# Reading a nanobody interface on a polyketide synthase

Target, from a polyketide synthase of an unclassified Streptomyces: MSSNIHPHSQEGLEAWLAEQIATHVGVPSGQILPDVDFADHGLESVSAFVLCGDIETYLDLAIEPTAAWDHPTVRALAQYLRGQLDLRDGPELSGLGSAKDHGGAGS

Starting nanobody: EVQLQASGGGFVQPGGSLRLSCAASGATSSFYIMGWFRQAPGKEREFVSAIVDDGGETHYYADSVKGRFTISRDNSKNTVYLQMNSLRAEDTATYYCAWLGSDRMSRGFDYWGQGTQVTVSS

Predicted starting complex, target first:
């Protein structure tokens, strides 16, 4: 379900991550606090690897499968992911809303 | 007590191949994740690859090594291998195997072997 929040904004990434972690831990997403370590929420090591794979699929973005240990809160991981998206797309391109190739593209 | 022995490093030219081995001794039935990390001089240790035992067997790779490295496990022994193909200068590092004996992520990897040096240079 899409909200009025841009899904790849910092806020959108935090919301999506909280939902994923809540599913792995078995709690409502509102109980996943953005500045609390994933380990303190009860996230298991296997689930942390699965989460990083899900992030790669969701964002079409290459990240380390151990990123959740390096950035162990919803806020920190979302900040890292936003930064990685900026490096991939460039800040000017990510701000345009489209980074498509224009060769032959109509409309 | 678990001990990890990493081996198979060496000097190789760009485009070459090496196979690293990580043998564990001791009680290994409680390990869920068996993996490889590397550390180049002046850089932080970084993830390379892991086998995760999550009811099946799932293999994970850092993006920088996907398609070039293959992790595998010996069916009858407590040994994990890393086949490294198409090696590049940036793969130069000390490679460490690490095994996780805890299912909670708060501890990171519990057991680390001694490193084995991989040097890729023309």

The target site includes a helical stretch bearing Ser45, Val46, Phe49 and Val50, along with Phe38, Pro65, Trp69 and the acidic Glu44, Glu56 and Glu64. Every structure and binding effect here is computed by a model rather than measured.

Numbering is sequential along each chain, not by an antibody scheme. Target residues are marked as such, and all others are the nanobody's. Each candidate is built on, and compared with, the best design so far, called the baseline.

## The binding loops around target Ser45 and Phe49

What does Ile33Leu + Val52Asp + Phe109Met do? Ile33 in CDR1 rests on target Ser45 and Phe49, and Val52 in CDR2 on target Val46 and Phe49. Phe109 in CDR3 has no steady partner.

Result: Computed binding goes down, and the nanobody cannot be confidently placed. A charge against nonpolar side chains is a plausible cause, though no edit is isolated.

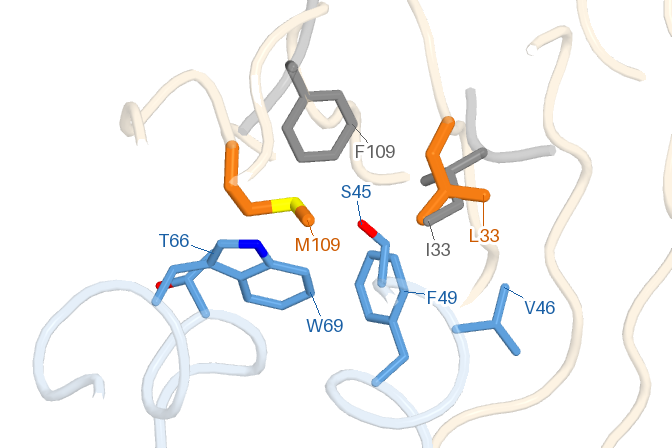
Ile33Leu + Phe109Met (old side chains gray, new orange) with target Ser45, Val46, Phe49 and Trp69 (blue). In every panel, a dashed line is a polar contact in that particular model; the text counts only contacts that most of the models share.

How does Ile33Leu + Arg104Tyr fare? Ile33 contacts target Ser45 and Phe49, while the backbone of Arg104 in CDR3 hydrogen-bonds to target Ser45.

Result: The modelled interaction gets weaker, again without a reliable pose. Both candidates share Ile33Leu, which suggests, without proving, that isoleucine's shape matters.

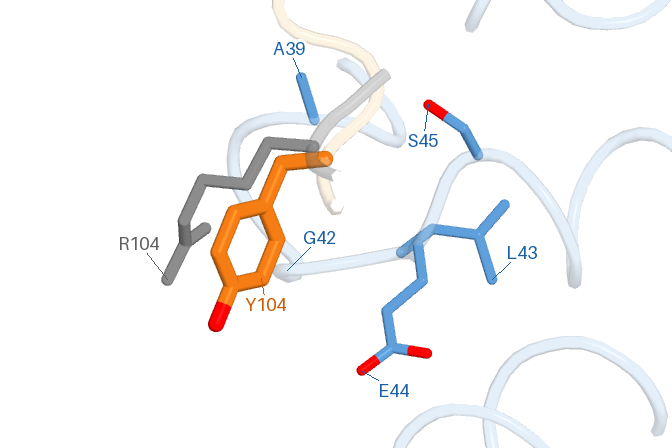
Arg104Tyr with target Ala39, Glu44 and Ser45.

What follows from Tyr32Pro + Arg104Glu? Tyr32 in CDR1 lies against target Val46, and Arg104 has its backbone bond to target Ser45.

Result: The pair is predicted to strengthen binding and joins the baseline. Pro32 still meets target Val46, while Glu104 only grazes target Ser45. Proline may stiffen CDR1, but these contacts do not explain the gain.

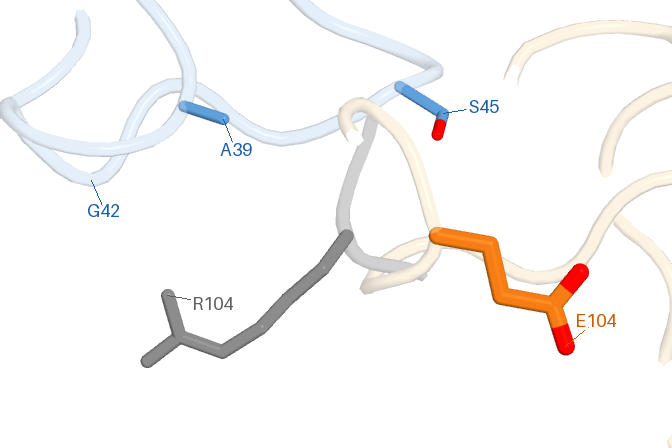
Arg104Glu with target Ala39, Gly42 and Ser45.

Does Phe109Leu help or hurt? In this baseline, Phe109 sits against target Phe49 and Trp69.

Result: It is expected to hurt. Leu109 holds no steady contact, probably because it is too small to reach those rings.

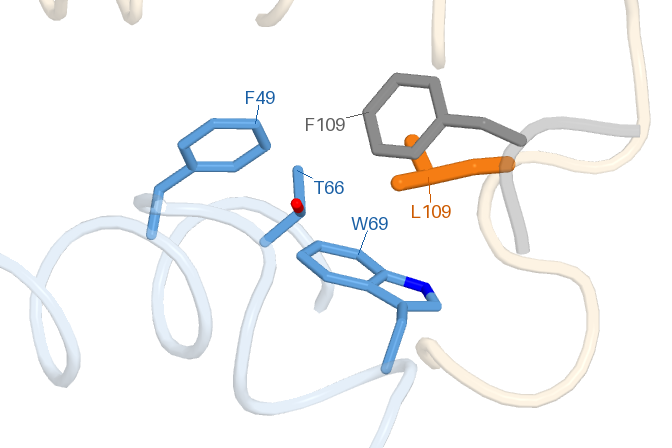
Phe109Leu with target Phe49, Thr66 and Trp69.

What about Leu100Asp + Phe109Tyr? Both old CDR3 residues touch target Trp69, and Phe109 also meets target Phe49.

Result: Computed binding goes up, and both edits are kept. Asp100 just brushes target Ser45, as Tyr109 does target Phe49. Elsewhere, the backbone of framework Asp63 gains a hydrogen bond to target Glu64, and Asp103 settles against target Glu44, so a shifted fit may be responsible.

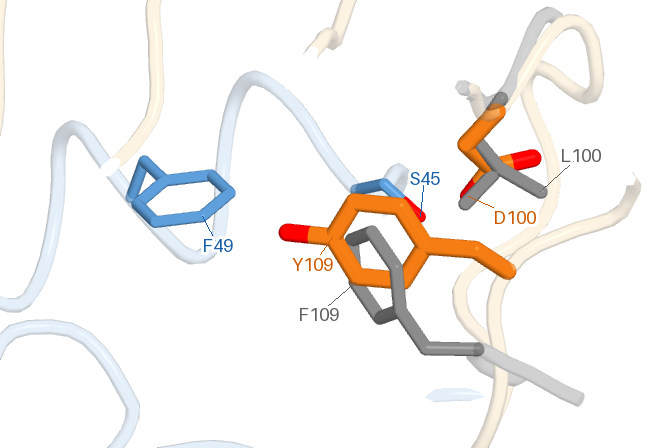
Leu100Asp + Phe109Tyr with target Ser45 and Phe49, the old binder overlaid on the new pose.

What happens with Val52Thr? Val52 nestles against target Val46 and Phe49.

Result: Predicted binding weakens sharply, leaving no dependable pose. Threonine keeps valine's shape but trades a methyl for a hydroxyl, which this greasy patch probably cannot satisfy.

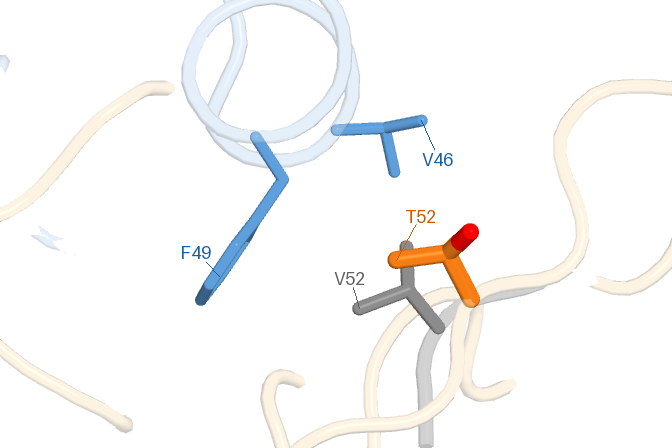
Val52Thr with target Val46 and Phe49.

## Loop positions near target Glu44, Val46 and Trp69

How does Asp103Glu + Ser106Ile in CDR3 compare? Asp103 presses against the like-charged target Glu44 and shares a backbone-to-backbone hydrogen bond with target Ser45. Ser106's backbone bonds to target Trp69.

Result: It comes out behind in the prediction. Ile106 keeps its bond and Asp100 gains one to target Ser45, but Glu103 loses its packing and backbone bond while remaining near target Glu44. Repulsion without those compensations may be the cost.

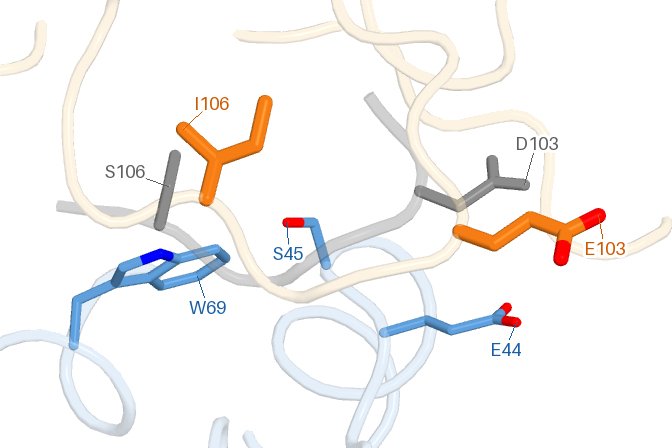
Asp103Glu + Ser106Ile with target Glu44, Ser45 and Trp69.

What is the effect of Val52Ile + Ser102Glu? Val52 contacts target Val46 and Phe49, whereas Ser102 in CDR3 has no regular partner.

Result: The modelled interaction gets much weaker, and the pose is uncertain. Isoleucine may crowd a snug spot, or the acidic site may repel glutamate.

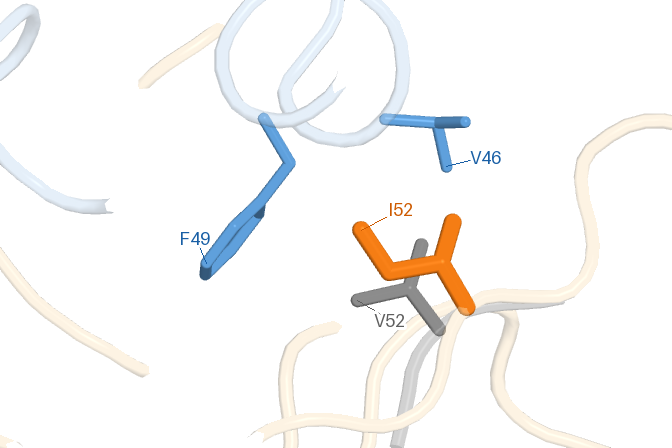
Val52Ile with target Val46 and Phe49.

Where does Pro32Ala + Ser102Thr land? Pro32 now only skims target Val46, and Ser102 touches nothing consistently.

Result: Computed binding falls. Both positions keep their contact pattern, and Asp103 even gains a hydrogen bond to target Val46's backbone. The contacts leave the loss unexplained, though proline's rigidity could matter.

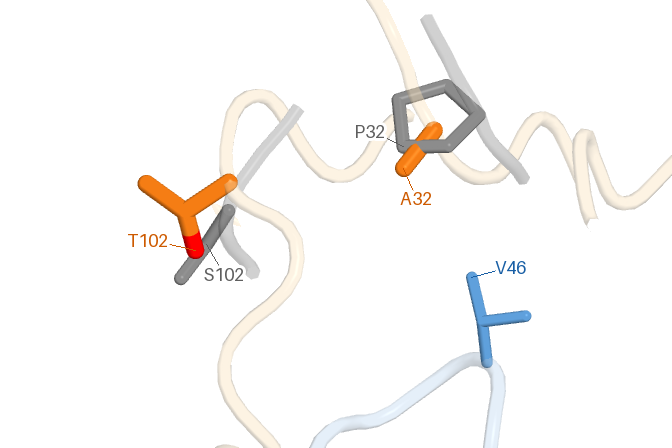
Pro32Ala + Ser102Thr with target Val46.

What comes of Ser102Ala + Ser106Asp + Tyr109Asp? Ser102 lacks a steady partner, Ser106's backbone bonds to target Trp69, and Tyr109 grazes target Phe49.

Result: The trio is expected to hurt badly, and no convincing pose emerges. Two more carboxylates may suit this aromatic, acidic surface poorly.

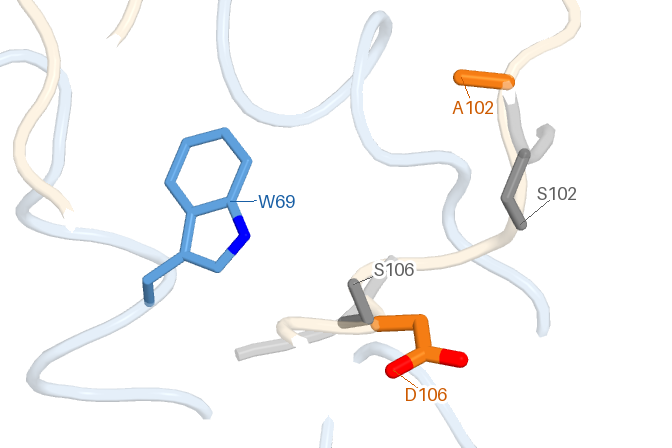
Ser102Ala + Ser106Asp with target Trp69.

And Asp53Thr + Asp100Ser? Asp53 in CDR2 lightly touches target Val46, and Asp100 is similarly close to target Ser45.

Result: This candidate comes out far behind in the prediction. Thr53 keeps its light touch, but Ser100 loses contact. Asp54 shifts from target Val50 to target Val46, and Asp103 leaves target Glu44, hinting that one or both replaced aspartates help position the loops.

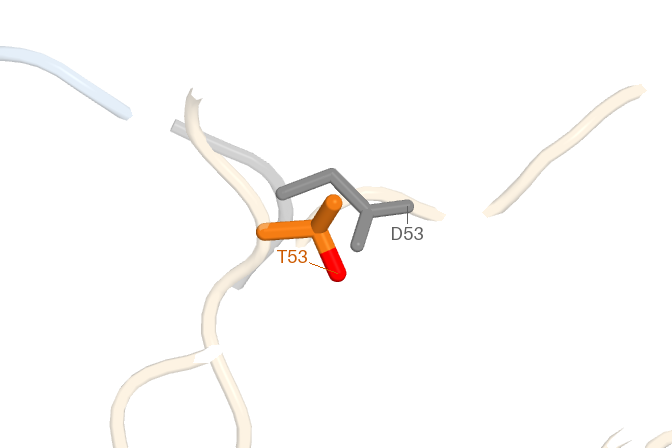
Asp53Thr, with no target residue near enough to draw.

## Facing target Phe49, Phe38 and Glu44

What does Ala50Val change? Ala50 in CDR2 lies against target Phe49.

Result: It is predicted to weaken binding. The valine meets the same ring, so its bulk may crowd the fit without adding a partner.

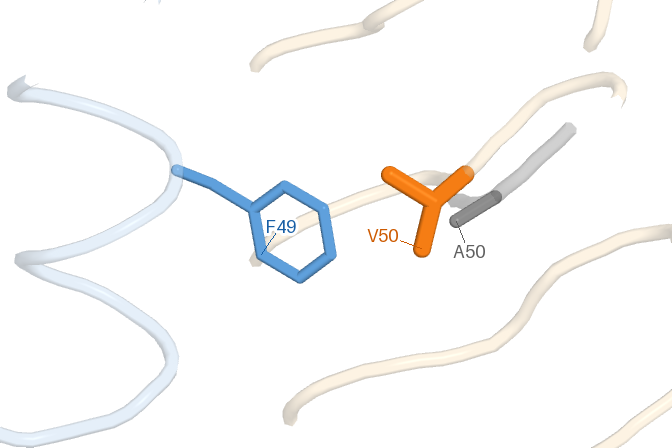
Ala50Val with target Phe49.

How does Met105His fare? Met105 in CDR3 sits among target Phe38, Ala39, Leu43, Glu44, Ala48, Ala68 and Trp69.

Result: Computed binding drops steeply, with no trustworthy placement. A rigid, polar ring probably cannot replace flexible methionine in this mostly hydrophobic pocket.

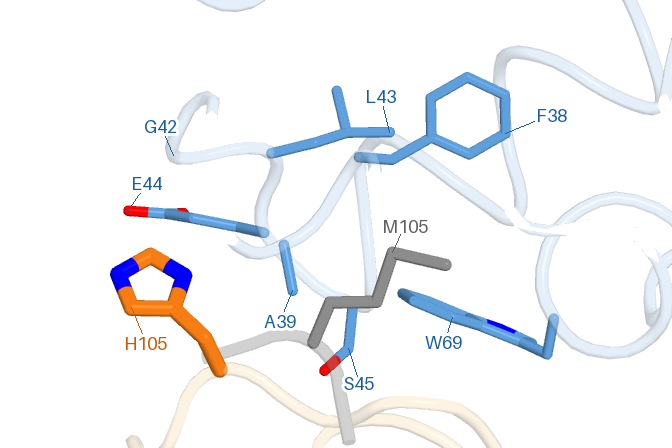
Met105His with target Phe38, Ala39, Leu43 and Trp69.

Which way does Asp103His go? Asp103 abuts target Glu44 and bonds, backbone to backbone, with target Ser45.

Result: The modelled interaction gets stronger, making this the baseline. His103 keeps the backbone bond but no longer presses on target Glu44. Relief of charge repulsion is the likely benefit, consistent with the earlier setback involving glutamate here.

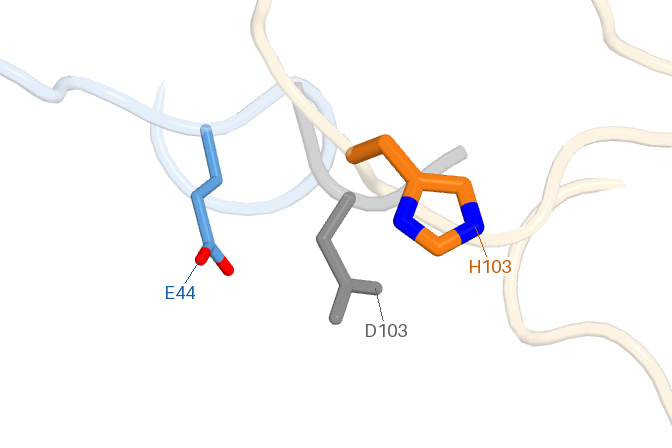
Asp103His with target Glu44.

## CDR2 beside target Val46 and Val50

What follows from Asp53Trp + Asp54Tyr? Asp53 brushes target Val46, and Asp54 rests on target Val50.

Result: Predicted binding is far weaker, and the model finds no secure pose. Adjacent large rings may overcrowd the loop, or Asp53 may support its shape.

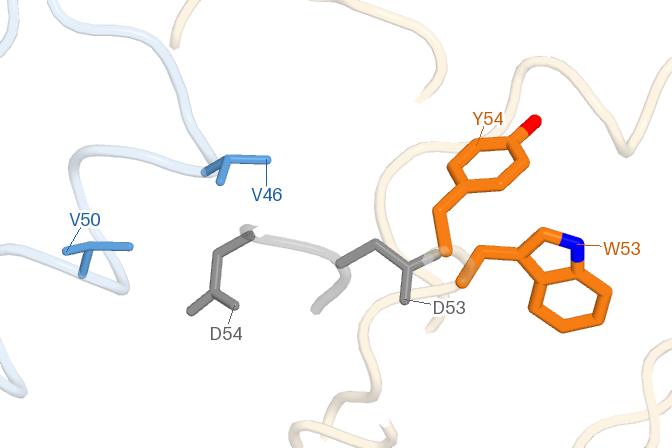
Asp53Trp + Asp54Tyr overlaid on the earlier design's pose, with target Val46 and Val50.

What about Met34Lys + Asp54Tyr + Thr58Leu? Asp54 contacts target Val50, while Met34 in CDR1 and Thr58 in CDR2 have no steady target partners.

Result: This candidate comes out ahead in the prediction and becomes the baseline. Tyr54 covers target Val46 and Val50, Leu58 just reaches target Val50, and Lys34 makes no lasting contact. Wider nonpolar coverage is plausible, though no edit is isolated. Since Tyr54 is tolerated here, suspicion for the previous loss shifts toward Asp53Trp.

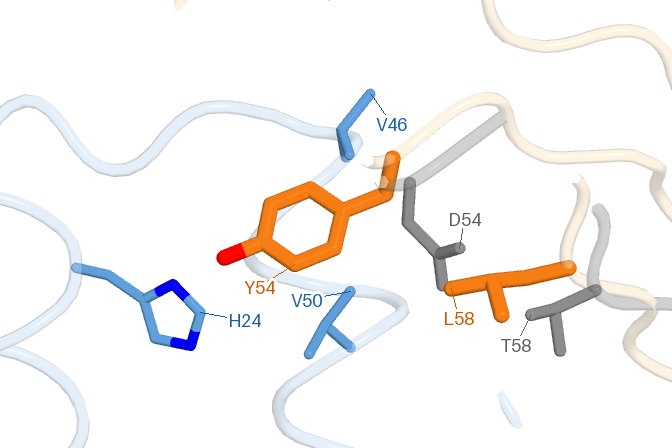
Asp54Tyr + Thr58Leu with target His24, Val46 and Val50.

How does Tyr54Phe + Ser102Gly compare? Tyr54 spans target Val46 and Val50, and Ser102 has no consistent contact.

Result: Computed binding is about level, so the baseline stays. Phe54 covers the same valines, and Gly102 adds backbone-to-backbone hydrogen bonds with target Ser45 and Val46. Tyrosine's hydroxyl seems dispensable, unless the edits offset each other.

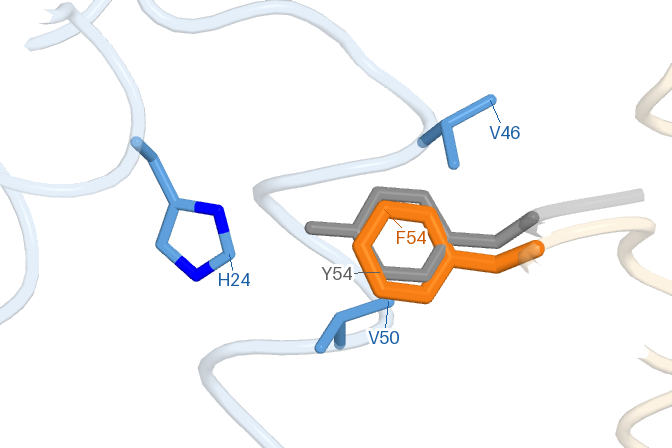
Tyr54Phe with target His24, Val46 and Val50.

## The whole interface

The best design carries Tyr32Pro + Met34Lys + Asp54Tyr + Thr58Leu + Leu100Asp + Asp103His + Arg104Glu + Phe109Tyr. It comes out far ahead of the start in the prediction, with a confidently modelled interface.

Final nanobody: EVQLQASGGGFVQPGGSLRLSCAASGATSSFPIKGWFRQAPGKEREFVSAIVDYGGELHYYADSVKGRFTISRDNSKNTVYLQMNSLRAEDTATYYCAWDGSHEMSRGYDYWGQGTQVTVSS

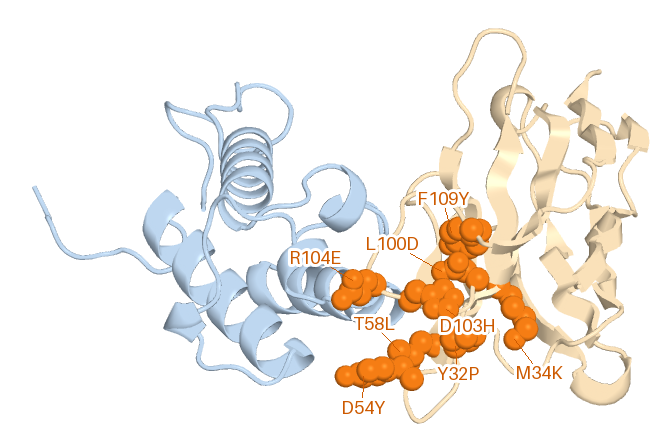
The final complex, target pale blue and nanobody pale orange, with side chains that differ from the start as orange spheres.

The predictions favor a closely fitted nonpolar core. Flexible Met105 fills the pocket lined by target Phe38 and Trp69. Ile33, small Ala50 and Val52, and the framework aromatics Phe47 and Tyr60 surround target Phe49. Around this core, the favored design has proline at 32, an aromatic ring at 54 over target Val46 and Val50, a non-acidic residue at 103 that keeps its backbone bond to target Ser45, and a salt bridge from Lys66 to target Glu56.

The predictions argue against polar replacements at 52 or 105, extra bulk at 50, and an acid beside target Glu44. More tentatively, since these edits never come alone, they also discourage replacing Ile33 or Asp53.